Tuning a minibinder against an HxlR-type protein from Actinomycetes

A tryptophan, flanked by a lysine, stands out in the binding site of this target, an HTH hxlR-type domain-containing protein from Actinomycetes. Around it lie helices bearing alanines, leucines and methionines, with acidic residues nearby and in an adjoining loop. The binder is a helical miniprotein of 74 residues. All structures and binding outcomes here are computed, not measured.

Target sequence: MSPVIATPVTSADRAACDVSEVLSRVGEKWSVLILALLDDRPYGFNELDRAVEDLSRRILTRTVRTLEADGLISRRQTDQRVEYRITDLGRSLLPLVMALGMWAAEHSAEIEQARARFRDAAHASRGE

Starting binder sequence: SRHITDKEFIIYLVLLEDSINTLRADPNPSKKTLRRAARLARKTYDFVADALGDEKGRFLFRMAQELTALVAAA

A model of the two together, with the target as the first chain:
Amino acid sequence: MSPVIATPVTSADRAACDVSEVLSRVGEKWSVLILALLDDRPYGFNELDRAVEDLSRRILTRTVRTLEADGLISRRQTDQRVEYRITDLGRSLLPLVMALGMWAAEHSAEIEQARARFRDAAHASRGE
Amino acid sequence: SRHITDKEFIIYLVLLEDSINTLRADPNPSKKTLRRAARLARKTYDFVADALGDEKGRFLFRMAQELTALVAAA
Repeated sequence: MSPVIATPVTSADRAACDVSEVLSRVGEKWSVLILALLDDRPYGFNELDRAVEDLSRRILTRTVRTLEADGLISRRQTDQRVEYRITDLGRSLLPLVMALGMWAAEHSAEIEQARARFRDAAHASRGE
Repeated sequence: SRHITDKEFIIYLVLLEDSINTLRADPNPSKKTLRRAARLARKTYDFVADALGDEKGRFLFRMAQELTALVAAA
């Protein structure tokens, strides 16, 4: 019996993984929000925390770390504060994520109606 | 009437939708949660006060009204 041999990850496989991770960022609302804020101007962490009152500091920390790791924002530390800034890469992605948000807003009533019908069908099948 | 940019629209859309969904999902929200939602609704009204001739402004205004109603019903 031959040992199990893991197929090596090729360059194409790694590129496909990177694309999937980028697409995940497009679907994360907090990532979209942070990129949109930073496109306007740089922010310190406490400024972001204040701008997004409903976002916990833990989630904010994770979001900015993820965006920094993907090269979509940069972090600058001075003696007195940390400042975040959108990168050219992040700015190139932002129109695409905003277009997705605009599509969602345009179709929000239709999507909500579909969700409501799905919930009603689920309840009706249980009430039989 | 002022135009709301796509960027401004998305920022408020995300915040308002999150707050609305939070209140819809929580049958007994804390006072802190309700105060944050009320502040967001007020901030939104102030932001769109001069943009009600714009479709994005009217959309955000309606979302703020829904959020206000959810806060009042809690």

In the starting model, the binder's first helix lies across the target's helices, reaching from W30 to M102. Its second helix faces the target's loop residues E53 and D54, and its third approaches the target's A105. Each candidate is made from the parent sequence, meaning the best design so far, and is compared with it.

What happens with F59->R, in the binder's third helix?

Result: Computed binding goes up, and this candidate becomes the parent sequence. Phenylalanine simply rests against the target's A105. Arginine keeps that contact and adds hydrogen bonds to the backbone of A105 and to the target's S108. These polar links probably outweigh the contact lost between binder K56 and target M102.

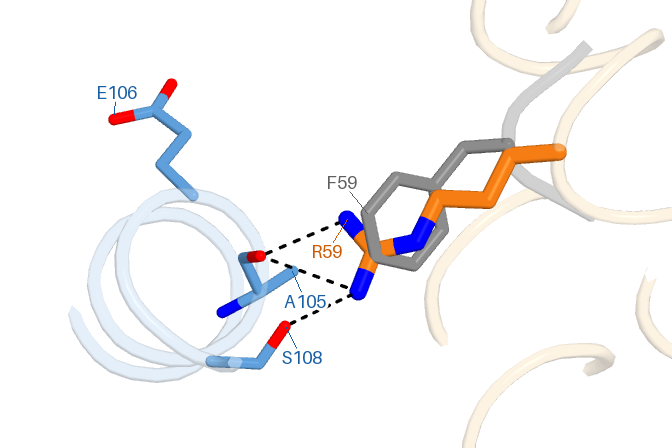
F59->R beside target A105, E106 and S108, with the old side chain in gray, the new one in orange and target residues in blue. Each close-up shows one of several predicted models, with close polar atoms joined by dashes; some don't hold up in repeat predictions, and the text doesn't count them.

How does the binder fare with L15->K and D18->Y in its first helix, plus R36->Y in its second?

Result: Computed binding goes down, so the parent sequence stands. Binder positions 15 and 36 still meet the target's L33 and E53, respectively. Y18 lies against target W30 and D54 and hydrogen bonds to the D54 backbone, but the salt bridge to target K29 is gone. Placing a charged lysine against the greasy L33 may be costly, though the three mutations cannot be judged separately.

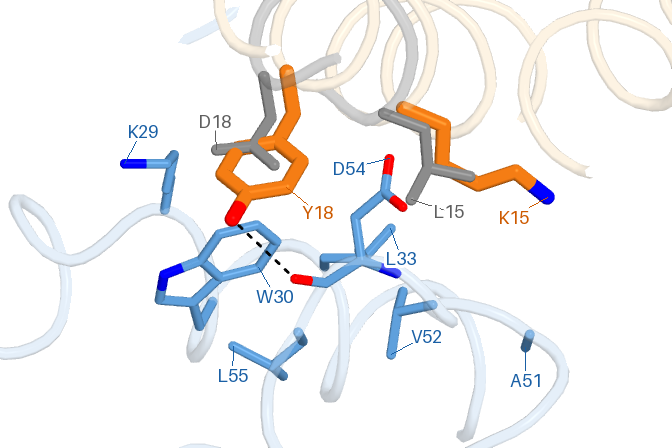
D18->Y and L15->K, shown with target K29, W30, L33 and D54.

What does K7->L do in the first helix?

Result: It brings computed binding down and is not kept. The binder's lysine lays its hydrocarbon stem along target A36 and M98 while its charged tip pairs with target D39 and D40. Leucine preserves the packing but cannot form salt bridges. Their loss is the likely cause, even though binder R36 picks up a salt bridge to target D54.

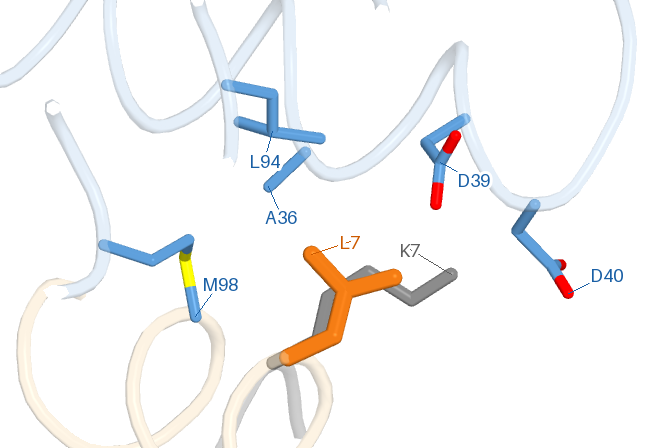
K7->L among target A36, D39, D40 and M98.

Does exchanging one positive side chain for another, R59->K, make a difference?

Result: Computed binding stays about level, and arginine remains. Lysine only grazes the target's A105 and S108, without arginine's hydrogen bonds. The contacts do not explain the tie, which cautions against crediting those bonds alone for the earlier gain. A long, positive side chain may be what suits this position.

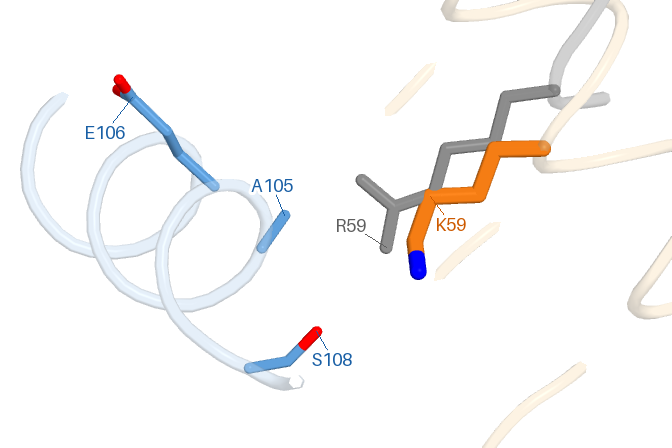
R59->K near target A105, E106 and S108.

What follows from K7->W, which puts an aromatic ring in the first helix?

Result: Computed binding goes down sharply, and the candidate is set aside. It cannot be placed reliably on the target, so there are no new contacts to read. Tryptophan has no charge to offer target D39 and D40. Since leucine also lacks one and costs less, the ring's bulk may be an added problem.

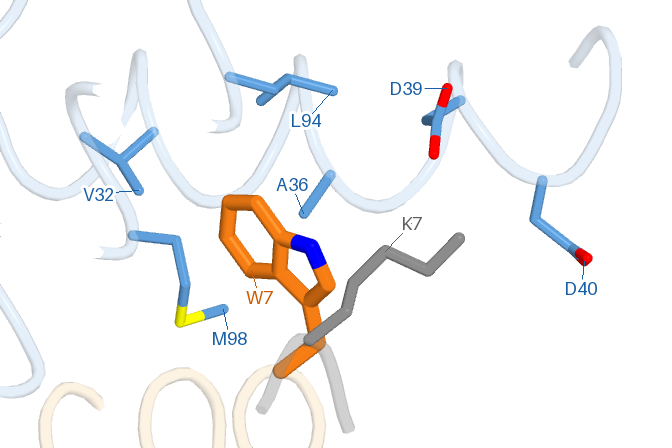
K7->W with target V32, A36, D39, D40 and M98.

In the second helix, what is the effect of R36->K?

Result: There is little change in computed binding, and the parent sequence keeps R36. Both side chains lean on the target's E53, and lysine also hydrogen bonds to its backbone. Either places a positive charge beside the acidic loop, which may be why they perform alike.

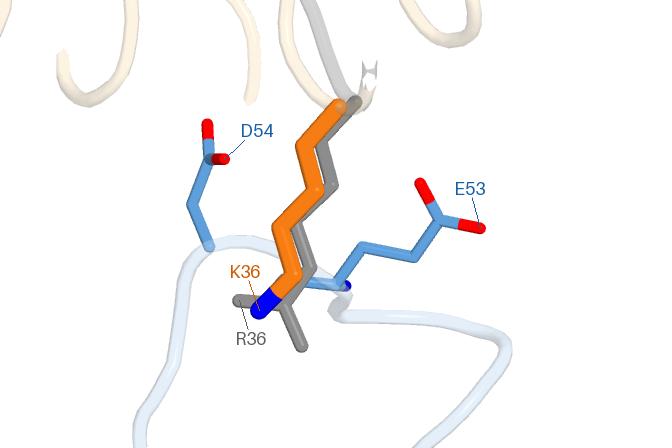
R36->K next to target E53 and D54.

How does D18->V compare with the parent sequence?

Result: The two are about even in computed binding, so D18 stays. The binder's aspartate forms a salt bridge with target K29 but also sits near the like charge of target D54. Valine touches K29, W30 and D54 with neither the attraction nor the repulsion, and the two effects may roughly cancel.

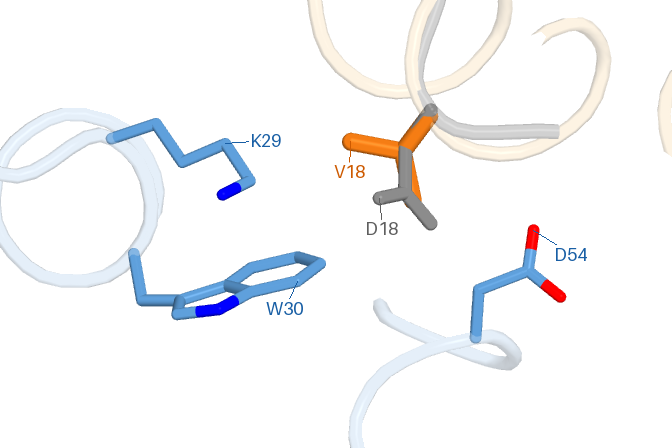
D18->V beside target K29, W30 and D54.

What comes of combining L13->Y, V14->I and S19->A along the first helix?

Result: Computed binding rises, and all three mutations enter the parent sequence. Y13 settles against the target's A105, which leucine hardly reached. I14 retains valine's contacts with target K29 and L33 and extends to V32, while A19, like serine, only skims target D54. Binder I10 loses its contact with target M98, and binder R59 its packing against A105. Fuller packing at positions 13 and 14 is a plausible explanation, but no single mutation can take the credit.

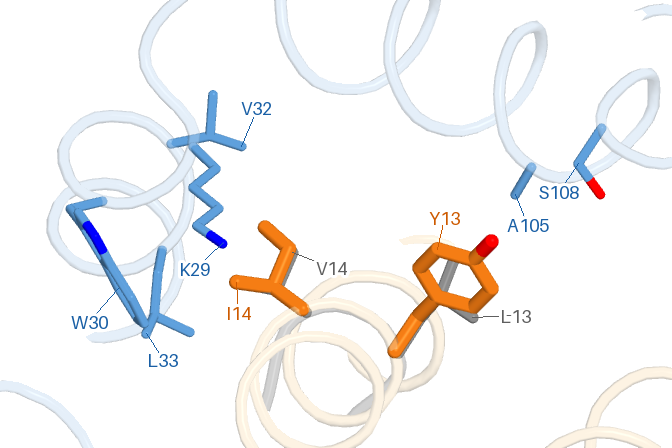
V14->I and L13->Y with target K29, V32, L33 and A105.

Where do Y13->N, D18->K and R36->A together take the design?

Result: Down in computed binding, so none is carried forward. N13 has no lasting contact where tyrosine met target A105. K18 lies against target W30 and D54, but gives up the salt bridge to target K29 and brings a positive charge into its neighborhood. The binder's new A36 touches target E53, and its I10 regains target M98. The charge reversal and the lost ring are both suspects, but neither is tested alone here.

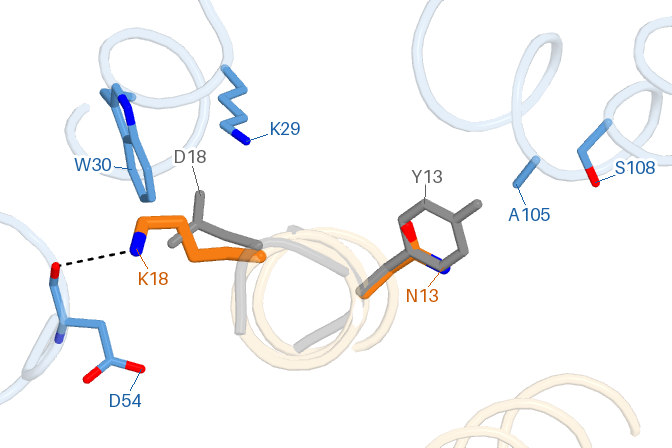
D18->K and Y13->N with target K29, W30, D54 and A105.

What about K7->R and I10->L in the first helix, with L40->M in the second?

Result: Computed binding holds roughly steady, and the parent sequence is unchanged. R7 keeps the salt bridges to target D39 and D40, consistent with positive charge being what matters there. L10 adds target M98 to its contacts with G101 and M102, while M40 loses leucine's faint touch on target D54. These shifts may be minor or may offset one another.

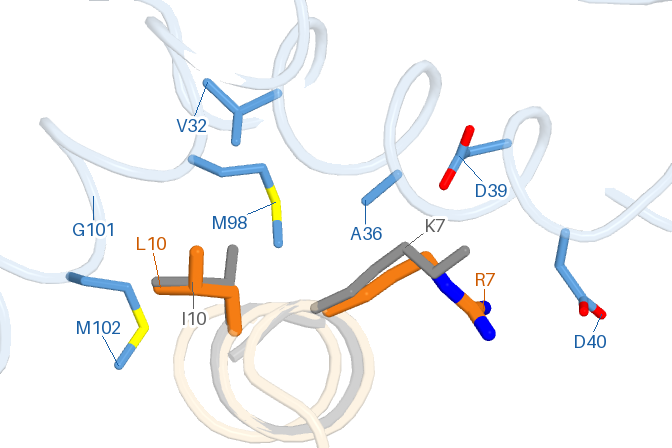
K7->R and I10->L among target D39, D40, M98, G101 and M102.

How does the first helix respond to L15->F?

Result: Computed binding falls, and leucine is retained. Leucine rests on the target's L33, whereas phenylalanine also reaches target W30 and V52. The added contacts do not account for the decline. The rigid ring may fit the space awkwardly, a reminder that touching more of a target need not mean fitting it better.

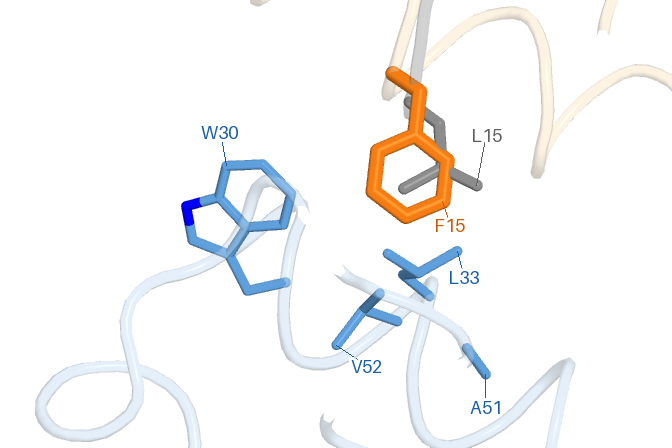
L15->F beside target W30, L33, A51 and V52.

Farther along the first helix, what does R24->K change?

Result: Next to nothing in computed binding, and R24 stays. Neither side chain makes a persistent contact with the target, and the charge is conserved, so the interface presumably has little to respond to.

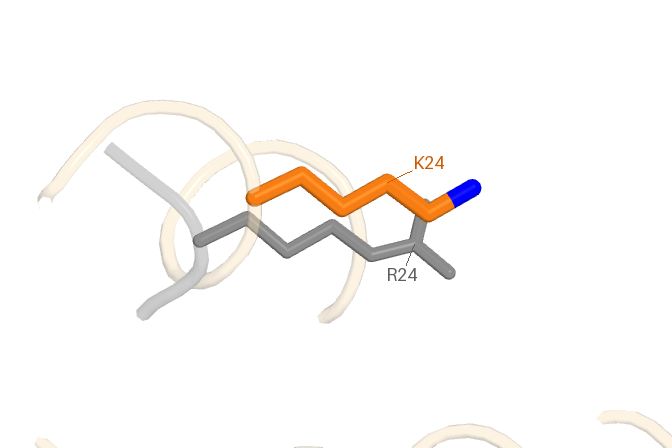
R24->K, with no target residue near enough to be drawn.

What if the binder carries D18->S?

Result: Computed binding is much the same, and the mutation is not adopted. Serine stays against target W30 and trades the salt bridge with target K29 for a hydrogen bond to target D54. The backbone of binder A19 also bonds to D54. As with valine, relief from the like charge may make up for the missing salt bridge.

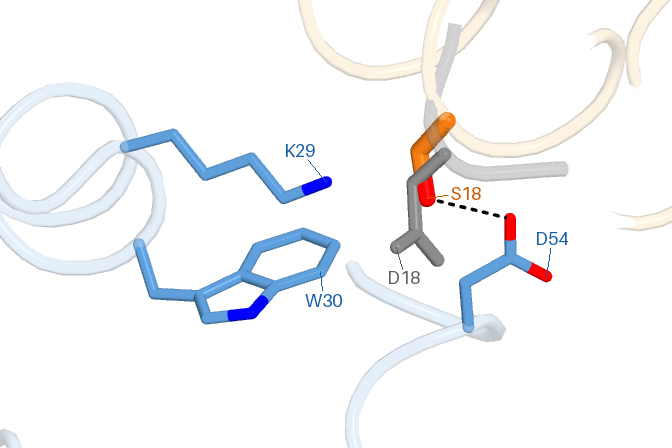
D18->S near target K29, W30 and D54.

How does a candidate with L15->V do?

Result: It roughly matches the parent sequence in computed binding, so L15 remains. Valine is shorter but still reaches the target's L33. Set beside the phenylalanine result, this suggests that a modest aliphatic side chain is enough here.

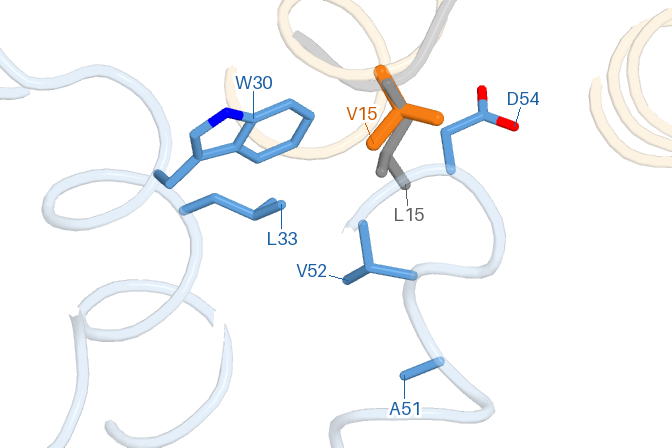
L15->V with target W30, L33 and V52.

What is the joint effect of D18->R, R36->K and R39->H?

Result: Together they send computed binding down, and the parent sequence stands. R18 contacts target W30 and D54 but forfeits the salt bridge to target K29. K36 hydrogen bonds to the backbone of target E53, and H39 replaces a salt bridge to E53 with a hydrogen bond and packing. Because R36->K alone is neutral in an earlier parent sequence, the other two mutations are the likelier causes, though their shares are unknown.

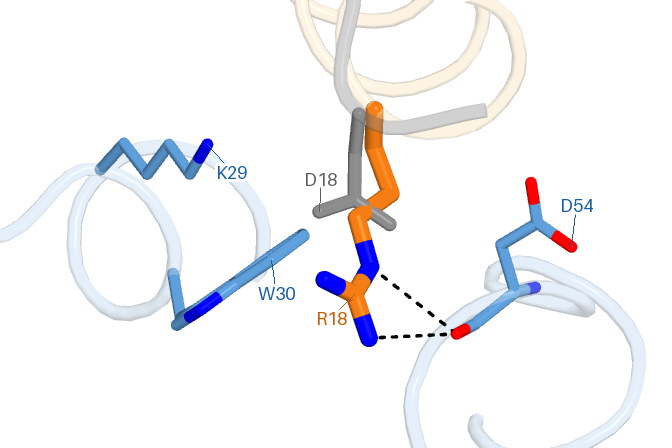
D18->R beside target K29, W30 and D54.

What happens when Y13->I replaces a ring with a branched side chain?

Result: Computed binding hardly moves, and tyrosine is kept. Isoleucine loses the contact with target A105, and binder I11 slips away from target L37. In exchange, binder I10 and R59 regain their packing against target M98 and A105, respectively. The tyrosine's contact therefore seems dispensable when other residues can readjust.

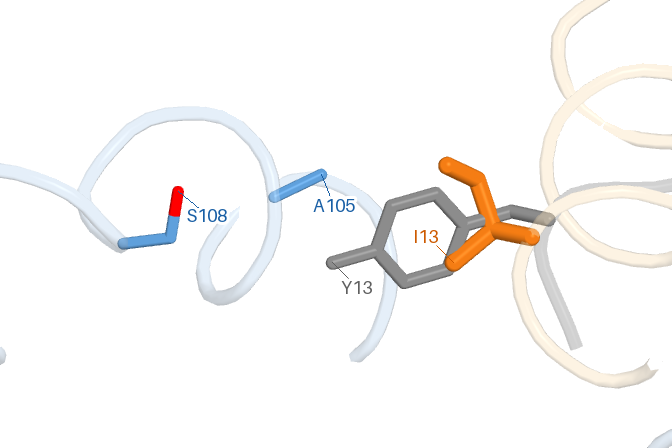
Y13->I near target A105 and S108.

What does L40->I, a change of branching in the second helix, do?

Result: Computed binding goes up, and the mutation joins the parent sequence. Leucine only brushes target D54, while isoleucine sits against target E53. Nearby, binder R36 gains a hydrogen bond to the backbone of target V52 and a contact with target L55, and binder R39 bonds to the E53 backbone. Binder D18 is no longer close to the like charge of D54, although binder I11 loses target L33. Isoleucine appears to seat the second helix better against the loop.

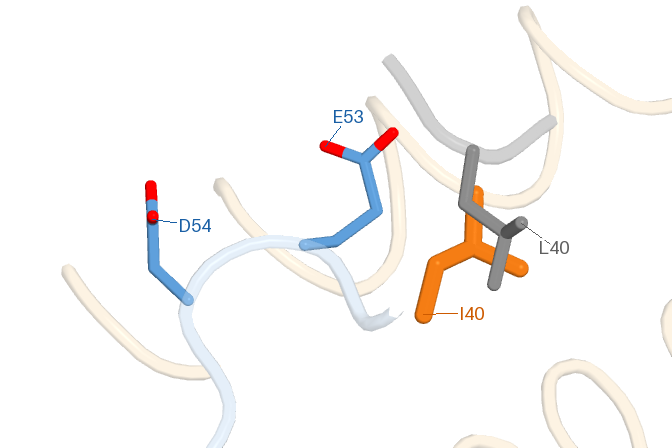
L40->I next to target E53 and D54.

This last candidate is the best of the series, carrying L13->Y, V14->I, S19->A, L40->I and F59->R. Its computed binding is far above that of the starting design, and its interface is predicted with confidence.

Final binder sequence: SRHITDKEFIIYYILLEDAINTLRADPNPSKKTLRRAARIARKTYDFVADALGDEKGRRLFRMAQELTALVAAA

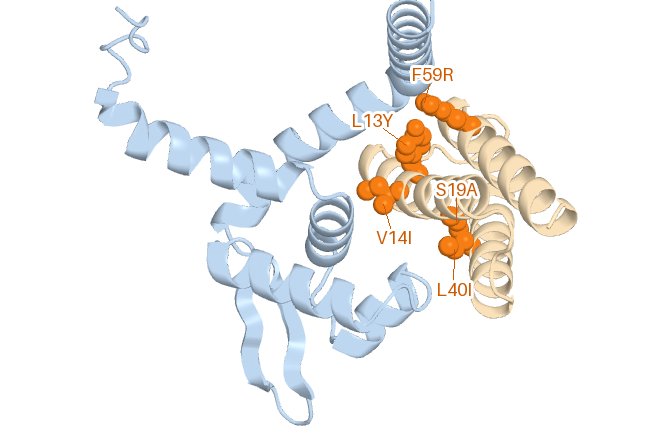
The whole final complex, with the target in pale blue, the binder in pale orange and side chains that differ from the start as orange spheres.

What, then, does this target want from a binder? The predictions favor a first helix with a hydrophobic face and a long, positive side chain at position 7, where lysine or arginine pairs with target D39 and D40. Along that face, binder F9 and I10 cover the target's G101, M102 and A105, binder I11 meets A36 and L37, and binder I14 fits against K29, W30, V32 and L33. Position 15 suits leucine or valine. Position 13 accepts tyrosine or isoleucine, and position 18, beside the target's tryptophan, accepts a small residue such as aspartate, valine or serine.

At the target's acidic loop, the favored design presents positive side chains at binder positions 36, 39 and 43, with isoleucine at 40. In the third helix, arginine at 59 is preferred to phenylalanine, and lysine does about as well. The predictions argue most directly against an uncharged residue at 7, especially a bulky one, and against phenylalanine at 15. Tyrosine, lysine and arginine at 18 also deserve caution, although they appear only alongside other mutations in candidates whose computed binding goes down.